Client: The target is the Ben and cat operon transcriptional regulator from Bacillota, in a stretch that may be a single domain. The binder is an antibody Fv, with residues numbered sequentially along each chain.
Target sequence: MELRLLRYFLTVAKEQSFTKAAEQLYITQPTLSRQMAAFEEKLGVTLFIRSGKKVSLTDEGILLKRIERDNIDKYKKSL
Starting design: VH: EVQLQQSGVELVRAGSSVKMSCKASGYTFTRYYMNWVKQRPGQGLEWIGYNNPKHTEIAYNEKFKGKTTLTVDKSSSTAYMQLRSLTSEDSAVYFCARQSGASIFLQLKYWGQGTTLTVSS VL: DIQMTQIPSSLSASLGDRVSISCRASQDVEDYLNWYQQKPDGTIKLLIYFADILASGVPSRFSGSGSGTDYSLTISNLEQEDIATYFCQQADDDPWTFGGGTKLEIK

This is the structural model for those sequences.
């Protein structure tokens, strides 16, 4: 489950767009947005900044993007 | 508690400029975008733009480009909006409003009390 | 710019009533749709964001629904404090735009 959400996060970060990421992931944009908001809540941090349709990462999001998939527990500790 | 305290009523002559303030407290000023919204009597609400205090990123509604300048002073946790070349169409209540952090949903969660601007000819 | 059309522009109802306010966008706003309440003294509060998520501290008698271009705010069991003007706002694309507002009066 966390690996799927991490994959969604990385796809949004790469595309810089919830719409384009949702298309690539074969899910609806509202579904992706809700799951990413839930992911943020689970981690206890905010990962994204939206400016119009453009999406960028917070400092916490940049840190998460740099961390290998297997090291999610390390990310939580570094907060 | 998050609070946005706006500067007081402004009465100014047409053709002049005005600079109004929005002092933020109760949160880390640089973490959240500050937005500005115009409300004319009977016209509803118009989004003017935002300023990202962390990176000095600014966006304007095209309608307000050339009319407005958005700035921040990080040391006083204060956002400013300057309006230039004032006309009677600039008479309105102006709100500052903080976005709900880096929320995906871009809601304006905290609002100032508004600054009333009256432009006289 | 995405145009937001609110209907009705004004509404009169009785205490305890259930009312709905319509908001239509000129294009799909992908659920990036917020609702605000402006009290008679001019203060503004966030009620609903992302079409149907209730903001913290907002009574559950407020609810949002809709998708695509068509959204609504429903207020159940109207109370005196609900006298206000209600605005929808899209946050899908710049410039973010508001509906014209719905003024609610209690008879």
């Amino acid at each position: 489950m966390e690996l799927r959400l991490l994959r969604y996060f990385l796809t949004v970060a790469k595309e810089q767009s919830f719409t384009k990421a949702a298309e690539q992931l074969y899910i609806t944009q509202p579904t992706l947005s809700r799951q990413m908001a839930a992911f943020e809540e689970k981690l206890g941090v905010t990962l994204f900044i939206r400016s119009g349709k453009k999406v960028s990462l917070t400092d916490e999001g940049i840190l998460l993007k740099r961390i290998e998939r297997d090291n999610i527990d390390k990310y939580k500790k570094s907060l | 508690e998050v609070q946005l305290q706006q500067s007081g009523v402004e009465l100014v002559r047409a053709g002049s400029s005005v600079k109004m303030s929005c002092k933020a407290s109760g949160y880390t000023f640089t973490r959240y975008y500050m937005n500005w919204v115009k409300q004319r009597p009977g016209q509803g609400l118009e989004w003017i733009g935002y300023n990202n205090p962390k990176h000095t990123e600014i966006a304007y509604n095209e309608k307000f480009k050339g009319k407005t300048t958005l700035t921040v002073d990080k040391s006083s946790s204060t956002a400013y909006m300057q309006l230039r070349s004032l006309t009677s169409e600039d008479s309105a209540v102006y709100f500052c409003a903080r976005q709900s952090g880096a929320s995906i949903f871009l809601q304006l969660k905290y609002w100032g009390q508004g600054t009333t601007l009256t432009v006289s000819s | 710019d995405i145009q937001m059309t609110q209907i009705p522009s004004s509404l009169s109802a009785s205490l305890g009533d259930r009312v709905s306010i319509s908001c239509r966008a000129s294009q799909d706003v992908e659920d990036y749709l917020n609702w605000y309440q402006q009290k008679p003294d001019g203060t503004i509060k966030l009620l609903i964001y992302f079409a149907d998520i209730l903001a913290s501290g907002v009574p559950s008698r407020f609810s949002g629904s809709g998708s695509g271009t068509d959204y609504s705010l429903t207020i159940s069991n109207l109370e005196q404090e609900d006298i206000a003007t209600y605005f929808c706002q899209q946050a899908d694309d710049d410039p973010w735009t508001f509906g014209g507002g719905t003024k609610l009066e209690i008879k």
All structures here, and every verdict on whether a change helps or hurts binding, come from computation; no experiment has confirmed them.

Client: The first candidate carries three replacements. H:Lys54→Arg is in CDR-H2, where the lysine forms a salt bridge with the target's Asp59. H:Phe105→His is in CDR-H3, where the phenylalanine packs against the target's Ser33 and Ala37. L:Ile53→Trp is in CDR-L2, where the isoleucine only grazes the target's Arg34. How does it fare?

Consultant: It underperforms the starting design in silico, so the starting design remains the working design. None of the three new side chains is placed reliably. Histidine is more polar than phenylalanine and may suit Ala37 less well, but the three effects can't be separated.

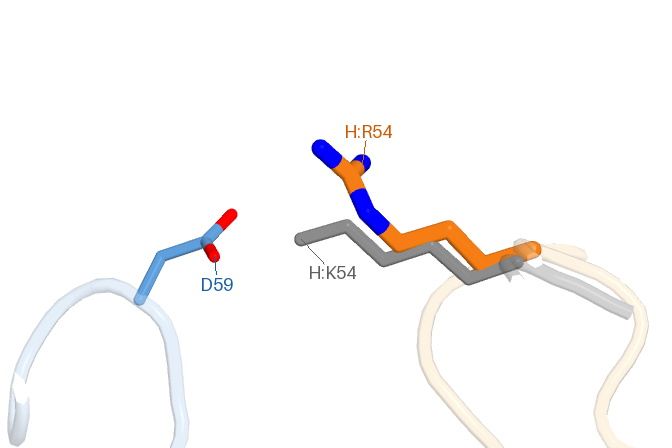
H:Lys54→Arg laid onto the earlier design's pose, with the old side chain in gray, the new one in orange and the target's Asp59 in blue. Dashes in these pictures mark polar contacts in a single prediction; the text follows the consensus of the predictions, so the two can differ.

Client: Next is L:Glu30→Asn alone, in CDR-L1. The glutamate's side chain hydrogen-bonds to the target's Thr19 and Gln29. It also packs on Gln29, and its backbone bonds there too.

Consultant: The calculation barely distinguishes the two, and the working design is unchanged. Asn30 packs on the target's Pro30 instead. L:Ala91 and L:Asp92 lose backbone hydrogen bonds to the target's Arg50, while H:Tyr33 and H:Tyr50 now pack on Ser51 and H:Phe105 on Arg34. Perhaps these gains and losses roughly cancel.

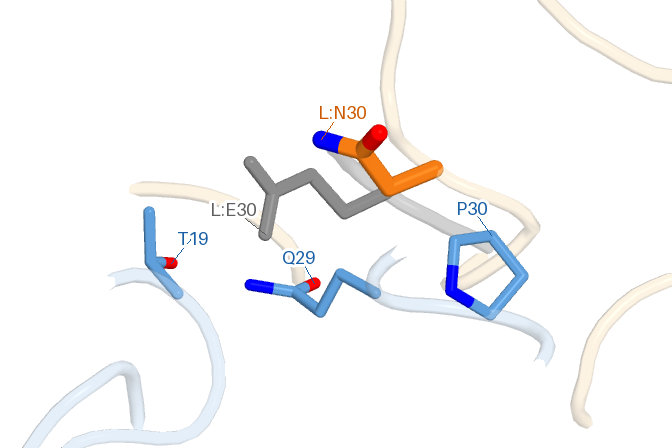
L:Glu30→Asn, shown with the target's Thr19, Gln29 and Pro30.

Client: The next candidate changes three CDR-H3 residues. In H:Ala102→Ser, the alanine packs on the target's Thr46. In H:Ser103→Thr, the serine has only slight contact with Thr46 and Phe48. In H:Phe105→Leu, the phenylalanine packs on Ser33 and Ala37.

Consultant: This one is predicted to stabilize the complex by a large margin, and it becomes the working design. Ser102 hydrogen-bonds to the target's Glu40. Thr103 packs on Ile49 and Arg50, its side chain hydrogen-bonds to the backbone of Phe48 and Arg50, and its own backbone bonds to Arg50. Leu105 keeps the packing on Ser33 and Ala37. H:Lys54 loses its salt bridge and H:Leu106 its packing on Arg50, so neither seems essential. The added polar contacts along the target's strand probably help, though no single replacement can take the credit.

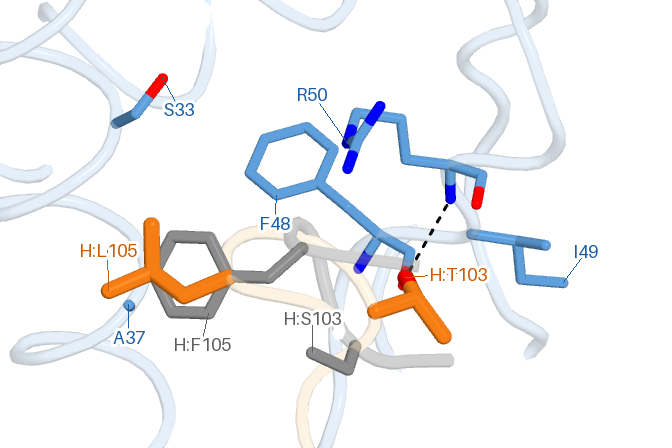
H:Ser103→Thr and H:Phe105→Leu, with the target's Ser33, Ala37, Phe48, Ile49 and Arg50.

Client: What about L:Glu30→Asn again, now in the new working design? Here the glutamate hydrogen-bonds to the target's Thr19 and packs on Gln29.

Consultant: This time it scores below the working design, which stays in place. Asn30 packs on and hydrogen-bonds to Gln29, and L:Phe50 gains a backbone bond to Arg34. However, L:Tyr32 loses its bond to Gln29, and H:Thr103 loses both its side-chain and backbone bonds to Arg50. Those threonine bonds did not exist in the starting design, which may be why the same replacement costs more here.

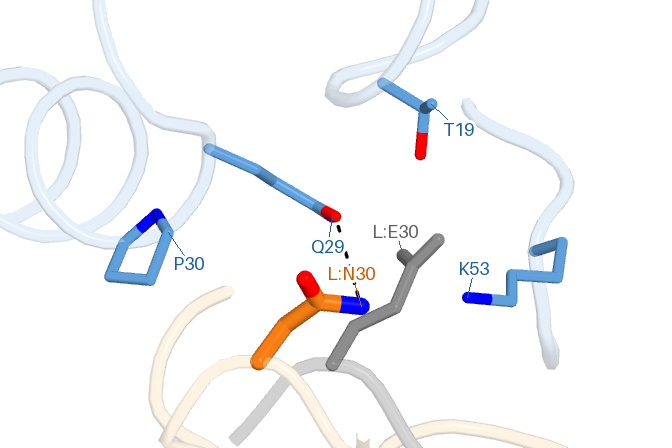
L:Glu30→Asn in the working design, with the target's Thr19, Gln29, Pro30 and Lys53.

Client: Now H:Thr103→Pro, at the CDR-H3 residue that hydrogen-bonds to Phe48 and Arg50 and packs on Ile49 and Arg50.

Consultant: The calculation strongly disfavors it, and the threonine is kept. The model cannot settle on a position for Pro103. Proline has no hydroxyl and a more constrained backbone, so it probably cannot replace threonine's set of bonds.

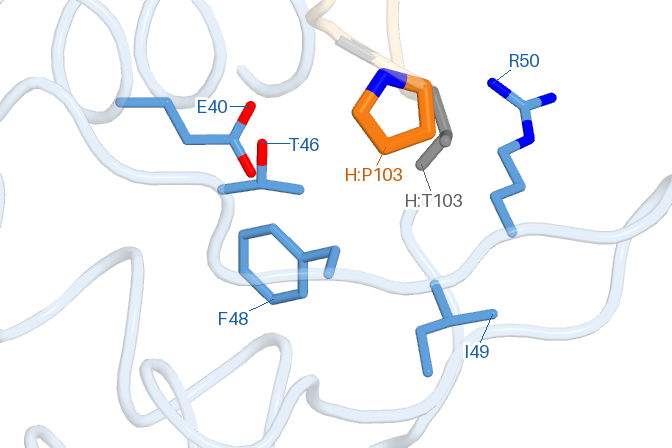
H:Thr103→Pro, with the target's Glu40, Thr46, Phe48, Ile49 and Arg50.

Client: Three light-chain replacements come together next. L:Tyr32→Phe is in CDR-L1, where the tyrosine hydrogen-bonds to the target's Gln29 and Ser33 and packs on Gln29 and Arg50. L:Asp52→Ser and L:Ile53→Ala are in CDR-L2, where the aspartate forms a salt bridge with Arg34 and the isoleucine merely brushes it.

Consultant: The candidate is predicted to destabilize the complex, and the working design holds. Phe32 still packs on Gln29, Ser33 and Arg50 but makes no hydrogen bonds. Ser52 and Ala53 have no lasting contact, while L:Glu30 gains a backbone bond to Gln29. Losing the negative charge opposite Arg34 is a likely cost, as is losing the tyrosine hydroxyl, but the combination hides their shares.

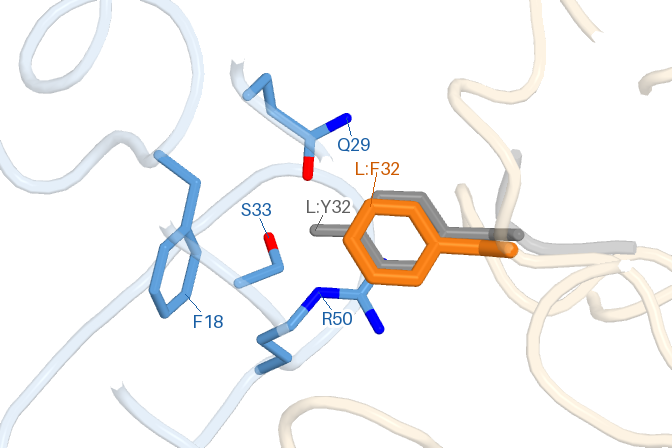
L:Tyr32→Phe, with the target's Phe18, Gln29, Ser33 and Arg50.

Client: How about L:Phe50→Met in CDR-L2? The phenylalanine packs on the target's Pro30, Ser33 and Arg34.

Consultant: It scores below the working design, so phenylalanine stays. Met50 packs on Pro30 and Arg34 and adds a backbone bond to Arg34, but no longer packs on Ser33. Elsewhere, H:Lys54 pairs with Glu60 and H:Leu106 packs on Arg50, while H:Thr103 loses its backbone bond to Arg50. A flexible methionine probably covers this patch less well than an aromatic ring.

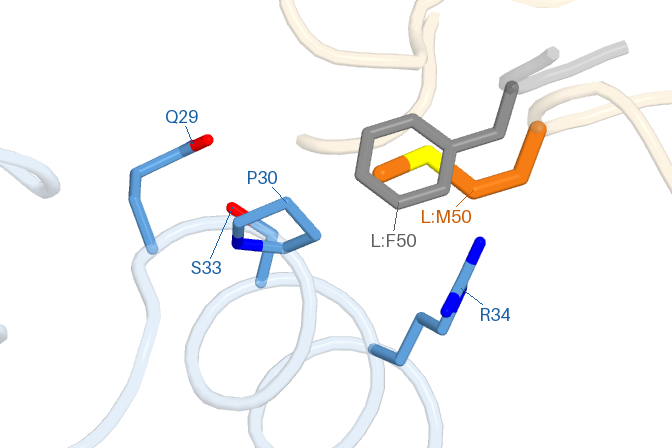
L:Phe50→Met, with the target's Gln29, Pro30, Ser33 and Arg34.

Client: And L:Asp93→Pro, in CDR-L3, where the aspartate packs on the target's Lys53?

Consultant: It underperforms heavily in silico and is not carried forward. Pro93 has no dependable placement. The replacement removes a negative charge beside a lysine, which is probably part of the cost.

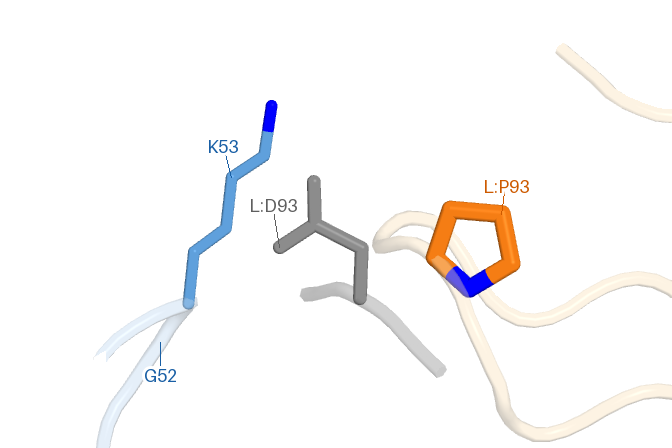
L:Asp93→Pro, with the target's Gly52 and Lys53.

Client: Next door, L:Asp92→Glu keeps the charge and lengthens the side chain. The aspartate forms a salt bridge with Lys53.

Consultant: Even so, the calculation puts it far below the working design, which remains as it is. Glu92 makes a backbone bond to the target's Arg50, but the salt bridge is gone. H:Thr103 and H:Ile104 both lose backbone bonds to Arg50, though L:Phe50 gains one to Arg34. Charge alone seems not to be enough here; side-chain length appears to matter too.

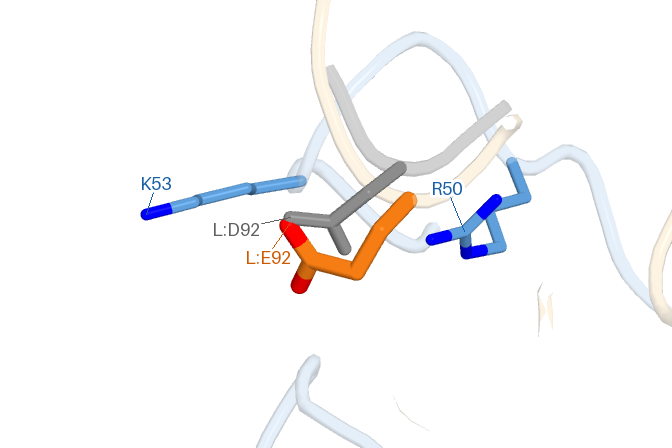
L:Asp92→Glu, with the target's Arg50 and Lys53.

Client: Another candidate combines H:Leu105→Tyr, L:Ala91→Ile and L:Asp93→Leu. The leucine packs on Ser33 and Ala37, the alanine's backbone bonds to Arg50, and the aspartate packs on Lys53.

Consultant: The complex is predicted to be strongly destabilized, and all three replacements are dropped. None of the new residues settles into a trustworthy position. Added bulk at H:105 and L:91 may crowd the interface, but the candidate cannot show which change matters most.

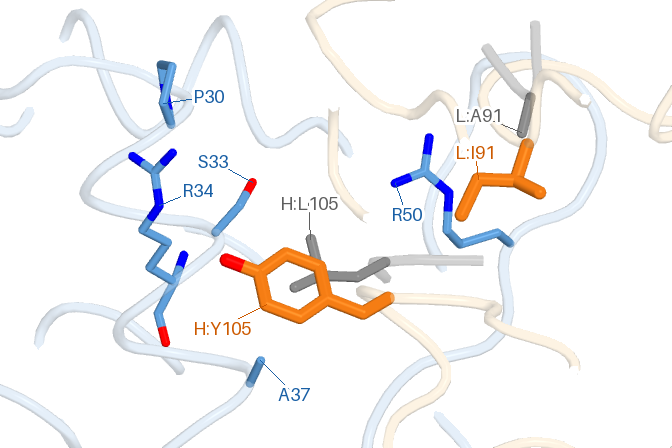
H:Leu105→Tyr and L:Ala91→Ile, with the target's Pro30, Ser33, Arg34, Ala37 and Arg50.

Client: What does H:Ser102→Phe do? The serine hydrogen-bonds to the target's Glu40.

Consultant: It is disfavored by a wide margin, and serine stays. The model finds no convincing place for the phenylalanine. A large, greasy ring cannot replace serine's hydrogen bond to an acidic residue, and it probably needs more room than there is.

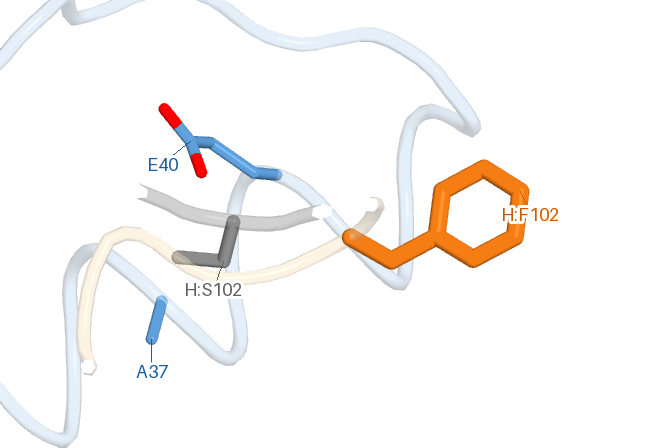
H:Ser102→Phe laid onto the earlier design's pose, with the target's Ala37 and Glu40.

Client: Then there is H:Ile104→Thr with L:Phe50→Leu and L:Asp52→Met. The isoleucine packs on the target's Phe18, Ser33, Met36, Ala37, Glu40 and Phe48, and its backbone bonds to Arg50. L:Phe50 packs on Pro30, Ser33 and Arg34, and L:Asp52 pairs with Arg34.

Consultant: This scores far below the working design, which stands. All three new side chains are left without a reliable position. Threonine is more polar than isoleucine and probably a poorer match for Phe18, Met36 and Phe48, but the two light-chain replacements may contribute as well.

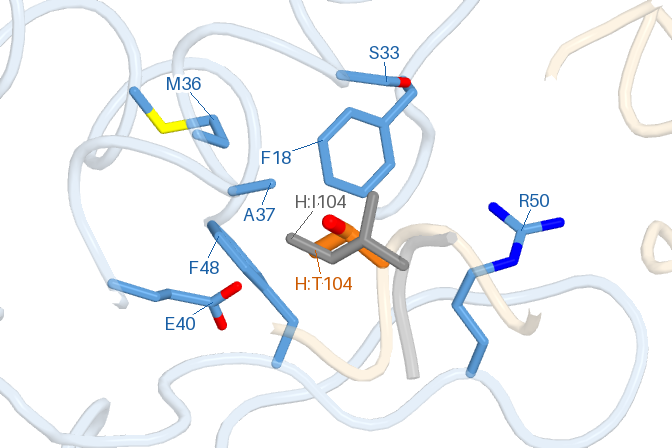
H:Ile104→Thr, with the target's Phe18, Ser33, Met36, Ala37, Glu40, Phe48 and Arg50.

Client: How does the trio H:Ser102→Pro, H:Leu105→Lys and L:Asp92→Glu do? The old residues hydrogen-bond to Glu40, pack on Ser33 and Ala37, and pair with Lys53, respectively.

Consultant: It is another severe predicted loss, and nothing is adopted. No new contact can be read with confidence. L:Asp92→Glu is already strongly disfavored on its own, so it may account for much of this; the other two cannot be judged separately.

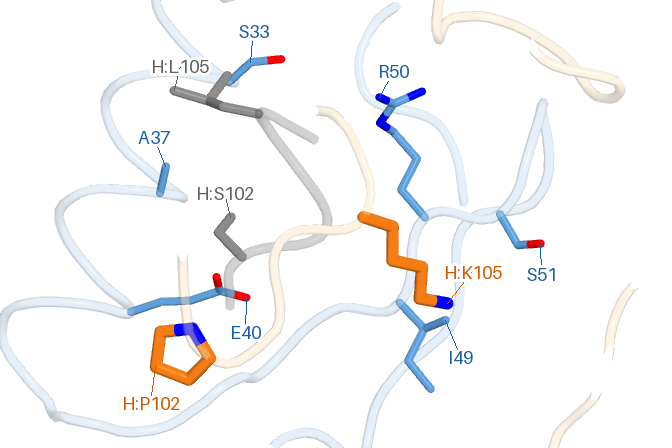
H:Ser102→Pro and H:Leu105→Lys laid onto the earlier design's pose, with the target's Ser33, Ala37, Glu40, Ile49, Arg50 and Ser51.

Client: Consider L:Asp94→Ile, in CDR-L3. In the working design, the aspartate makes only marginal contact with the target's Ser51 and Gly52.

Consultant: The calculation favors it, and the candidate becomes the new working design. Ile94 touches Ser51 and Gly52 just as lightly, while L:Trp96 now packs on Gly52. These contacts explain the gain only in part; removing a charge that has no partner may also help.

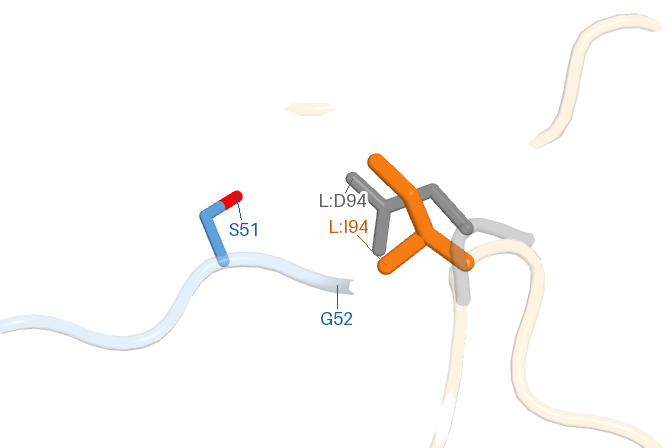
L:Asp94→Ile, with the target's Ser51 and Gly52.

Client: And H:Glu57→Val, in CDR-H2, where the glutamate has no lasting contact with the target?

Consultant: It performs about level with the working design, which is retained. Val57 doesn't make lasting contact either, which fits the lack of any clear effect.

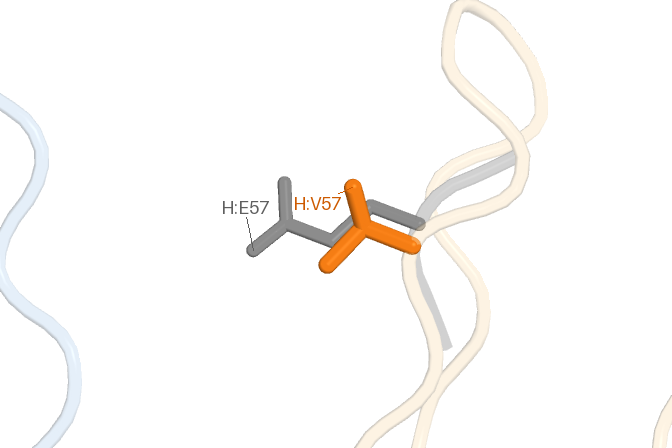
H:Glu57→Val, with no target residue close enough to be drawn.

Client: The next candidate has H:Tyr50→Asn, L:Phe50→Asp and L:Asp52→Tyr. H:Tyr50 hydrogen-bonds to the target's Ser51, L:Phe50 packs on Pro30, Ser33 and Arg34, and L:Asp52 pairs with Arg34.

Consultant: It is predicted to destabilize the complex badly, so the working design keeps its place. H:Asn50 has no lasting contact, L:Asp50 packs only on Pro30, and L:Tyr52 just skims Pro30. H:Lys54 pairs with Glu60, H:Leu105 packs on Arg34 and H:Leu106 on Arg50, yet H:Thr103 loses its packing on Ile49 and its bonds to Arg50. Placing an acid at L:50 does not restore the salt bridge to Arg34, which may be one cost among several.

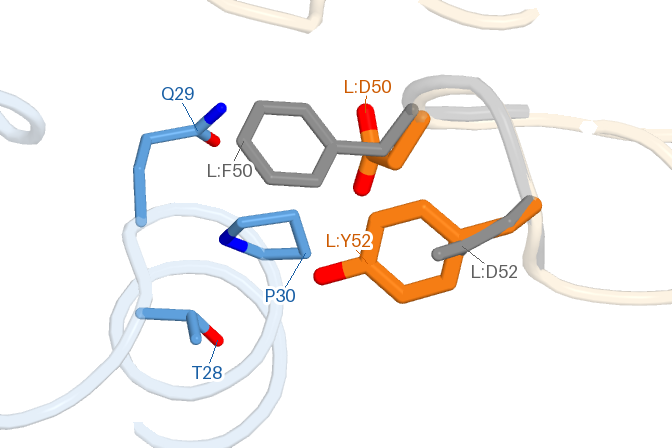
L:Phe50→Asp and L:Asp52→Tyr, with the old binder laid onto the new pose and the target's Thr28, Gln29 and Pro30.

Client: What of L:Glu30→Asp, L:Asp92→Trp and L:Asp93→Tyr together? The glutamate hydrogen-bonds to Thr19 and packs on Gln29. L:Asp92 pairs with Lys53 and makes a backbone bond to Arg50. L:Asp93 packs on Lys53, and its side chain bonds to that residue's backbone.

Consultant: This falls far below the working design in silico and is set aside. None of the three new residues is positioned convincingly. Two acids near a lysine become neutral aromatics, a probable cost, though the share due to L:Glu30→Asp is unknown.

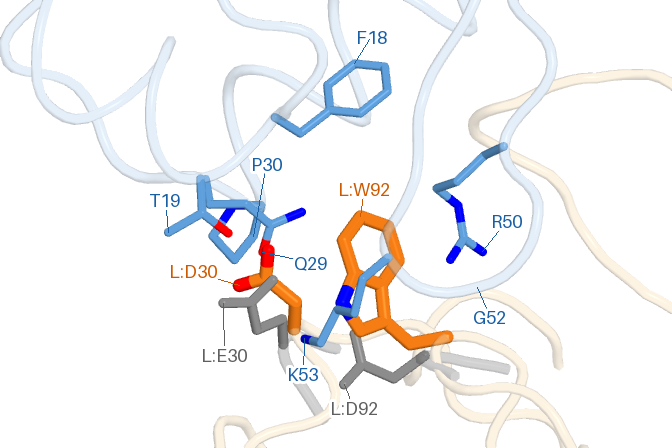
L:Asp92→Trp and L:Glu30→Asp laid onto the earlier design's pose, with the target's Phe18, Thr19, Gln29, Pro30, Arg50, Gly52 and Lys53.

Client: Which design ends up best?

Consultant: The working design that carries H:Ala102→Ser, H:Ser103→Thr, H:Phe105→Leu and L:Asp94→Ile. It is predicted to outperform the starting design by a large margin.
Final design: VH: EVQLQQSGVELVRAGSSVKMSCKASGYTFTRYYMNWVKQRPGQGLEWIGYNNPKHTEIAYNEKFKGKTTLTVDKSSSTAYMQLRSLTSEDSAVYFCARQSGSTILLQLKYWGQGTTLTVSS VL: DIQMTQIPSSLSASLGDRVSISCRASQDVEDYLNWYQQKPDGTIKLLIYFADILASGVPSRFSGSGSGTDYSLTISNLEQEDIATYFCQQADDIPWTFGGGTKLEIK

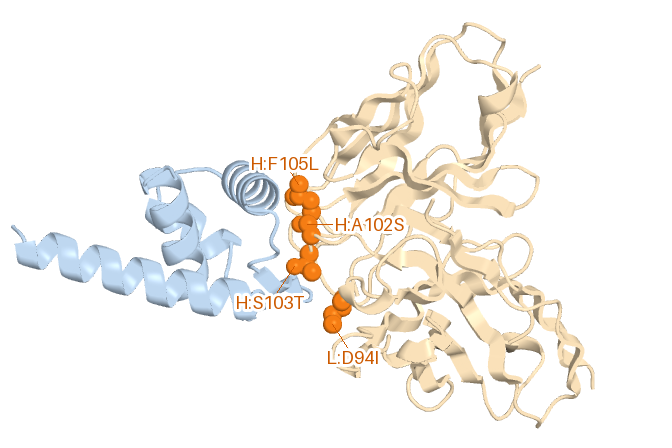
The whole final complex, with the target in pale blue, the binder in pale orange, and the side chains that differ from the starting design as orange spheres.

Client: So what does this target want from a binder?

Consultant: In CDR-H3, the predictions favor a small polar residue at H:102, facing Glu40, and threonine at H:103, bonding along the strand from Phe48 to Arg50. Phenylalanine at H:102 and proline at H:103 are each heavily disfavored alone. Isoleucine at H:104 fills the greasy pocket around Phe18, Met36, Ala37 and Phe48, and leucine suits H:105. Polar or charged residues at those two positions appear only in losing combinations, so the case against them is weaker.

In the light chain, the target's basic residues call for acids. Aspartate at L:92 is the clearest need, since even glutamate fails there in the predictions. Aspartate at L:93 is also worth keeping, as proline alone is costly. Aspartate at L:52 pairs with Arg34, but it has been replaced only alongside other residues. At L:50, an aromatic ring against Pro30 and Arg34 is favored over methionine. Tyrosine at L:32 looks useful, though it too is untested alone. Glutamate at L:30 matters only once the improved CDR-H3 is in place.

An acid is not welcome everywhere: at L:94, isoleucine is favored over aspartate. H:57 appears free to vary, and the H:Lys54 salt bridge seems dispensable. Above all, the predictions advise against bulk or proline where CDR-H3 meets the strand, and against giving up the acids that face Lys53.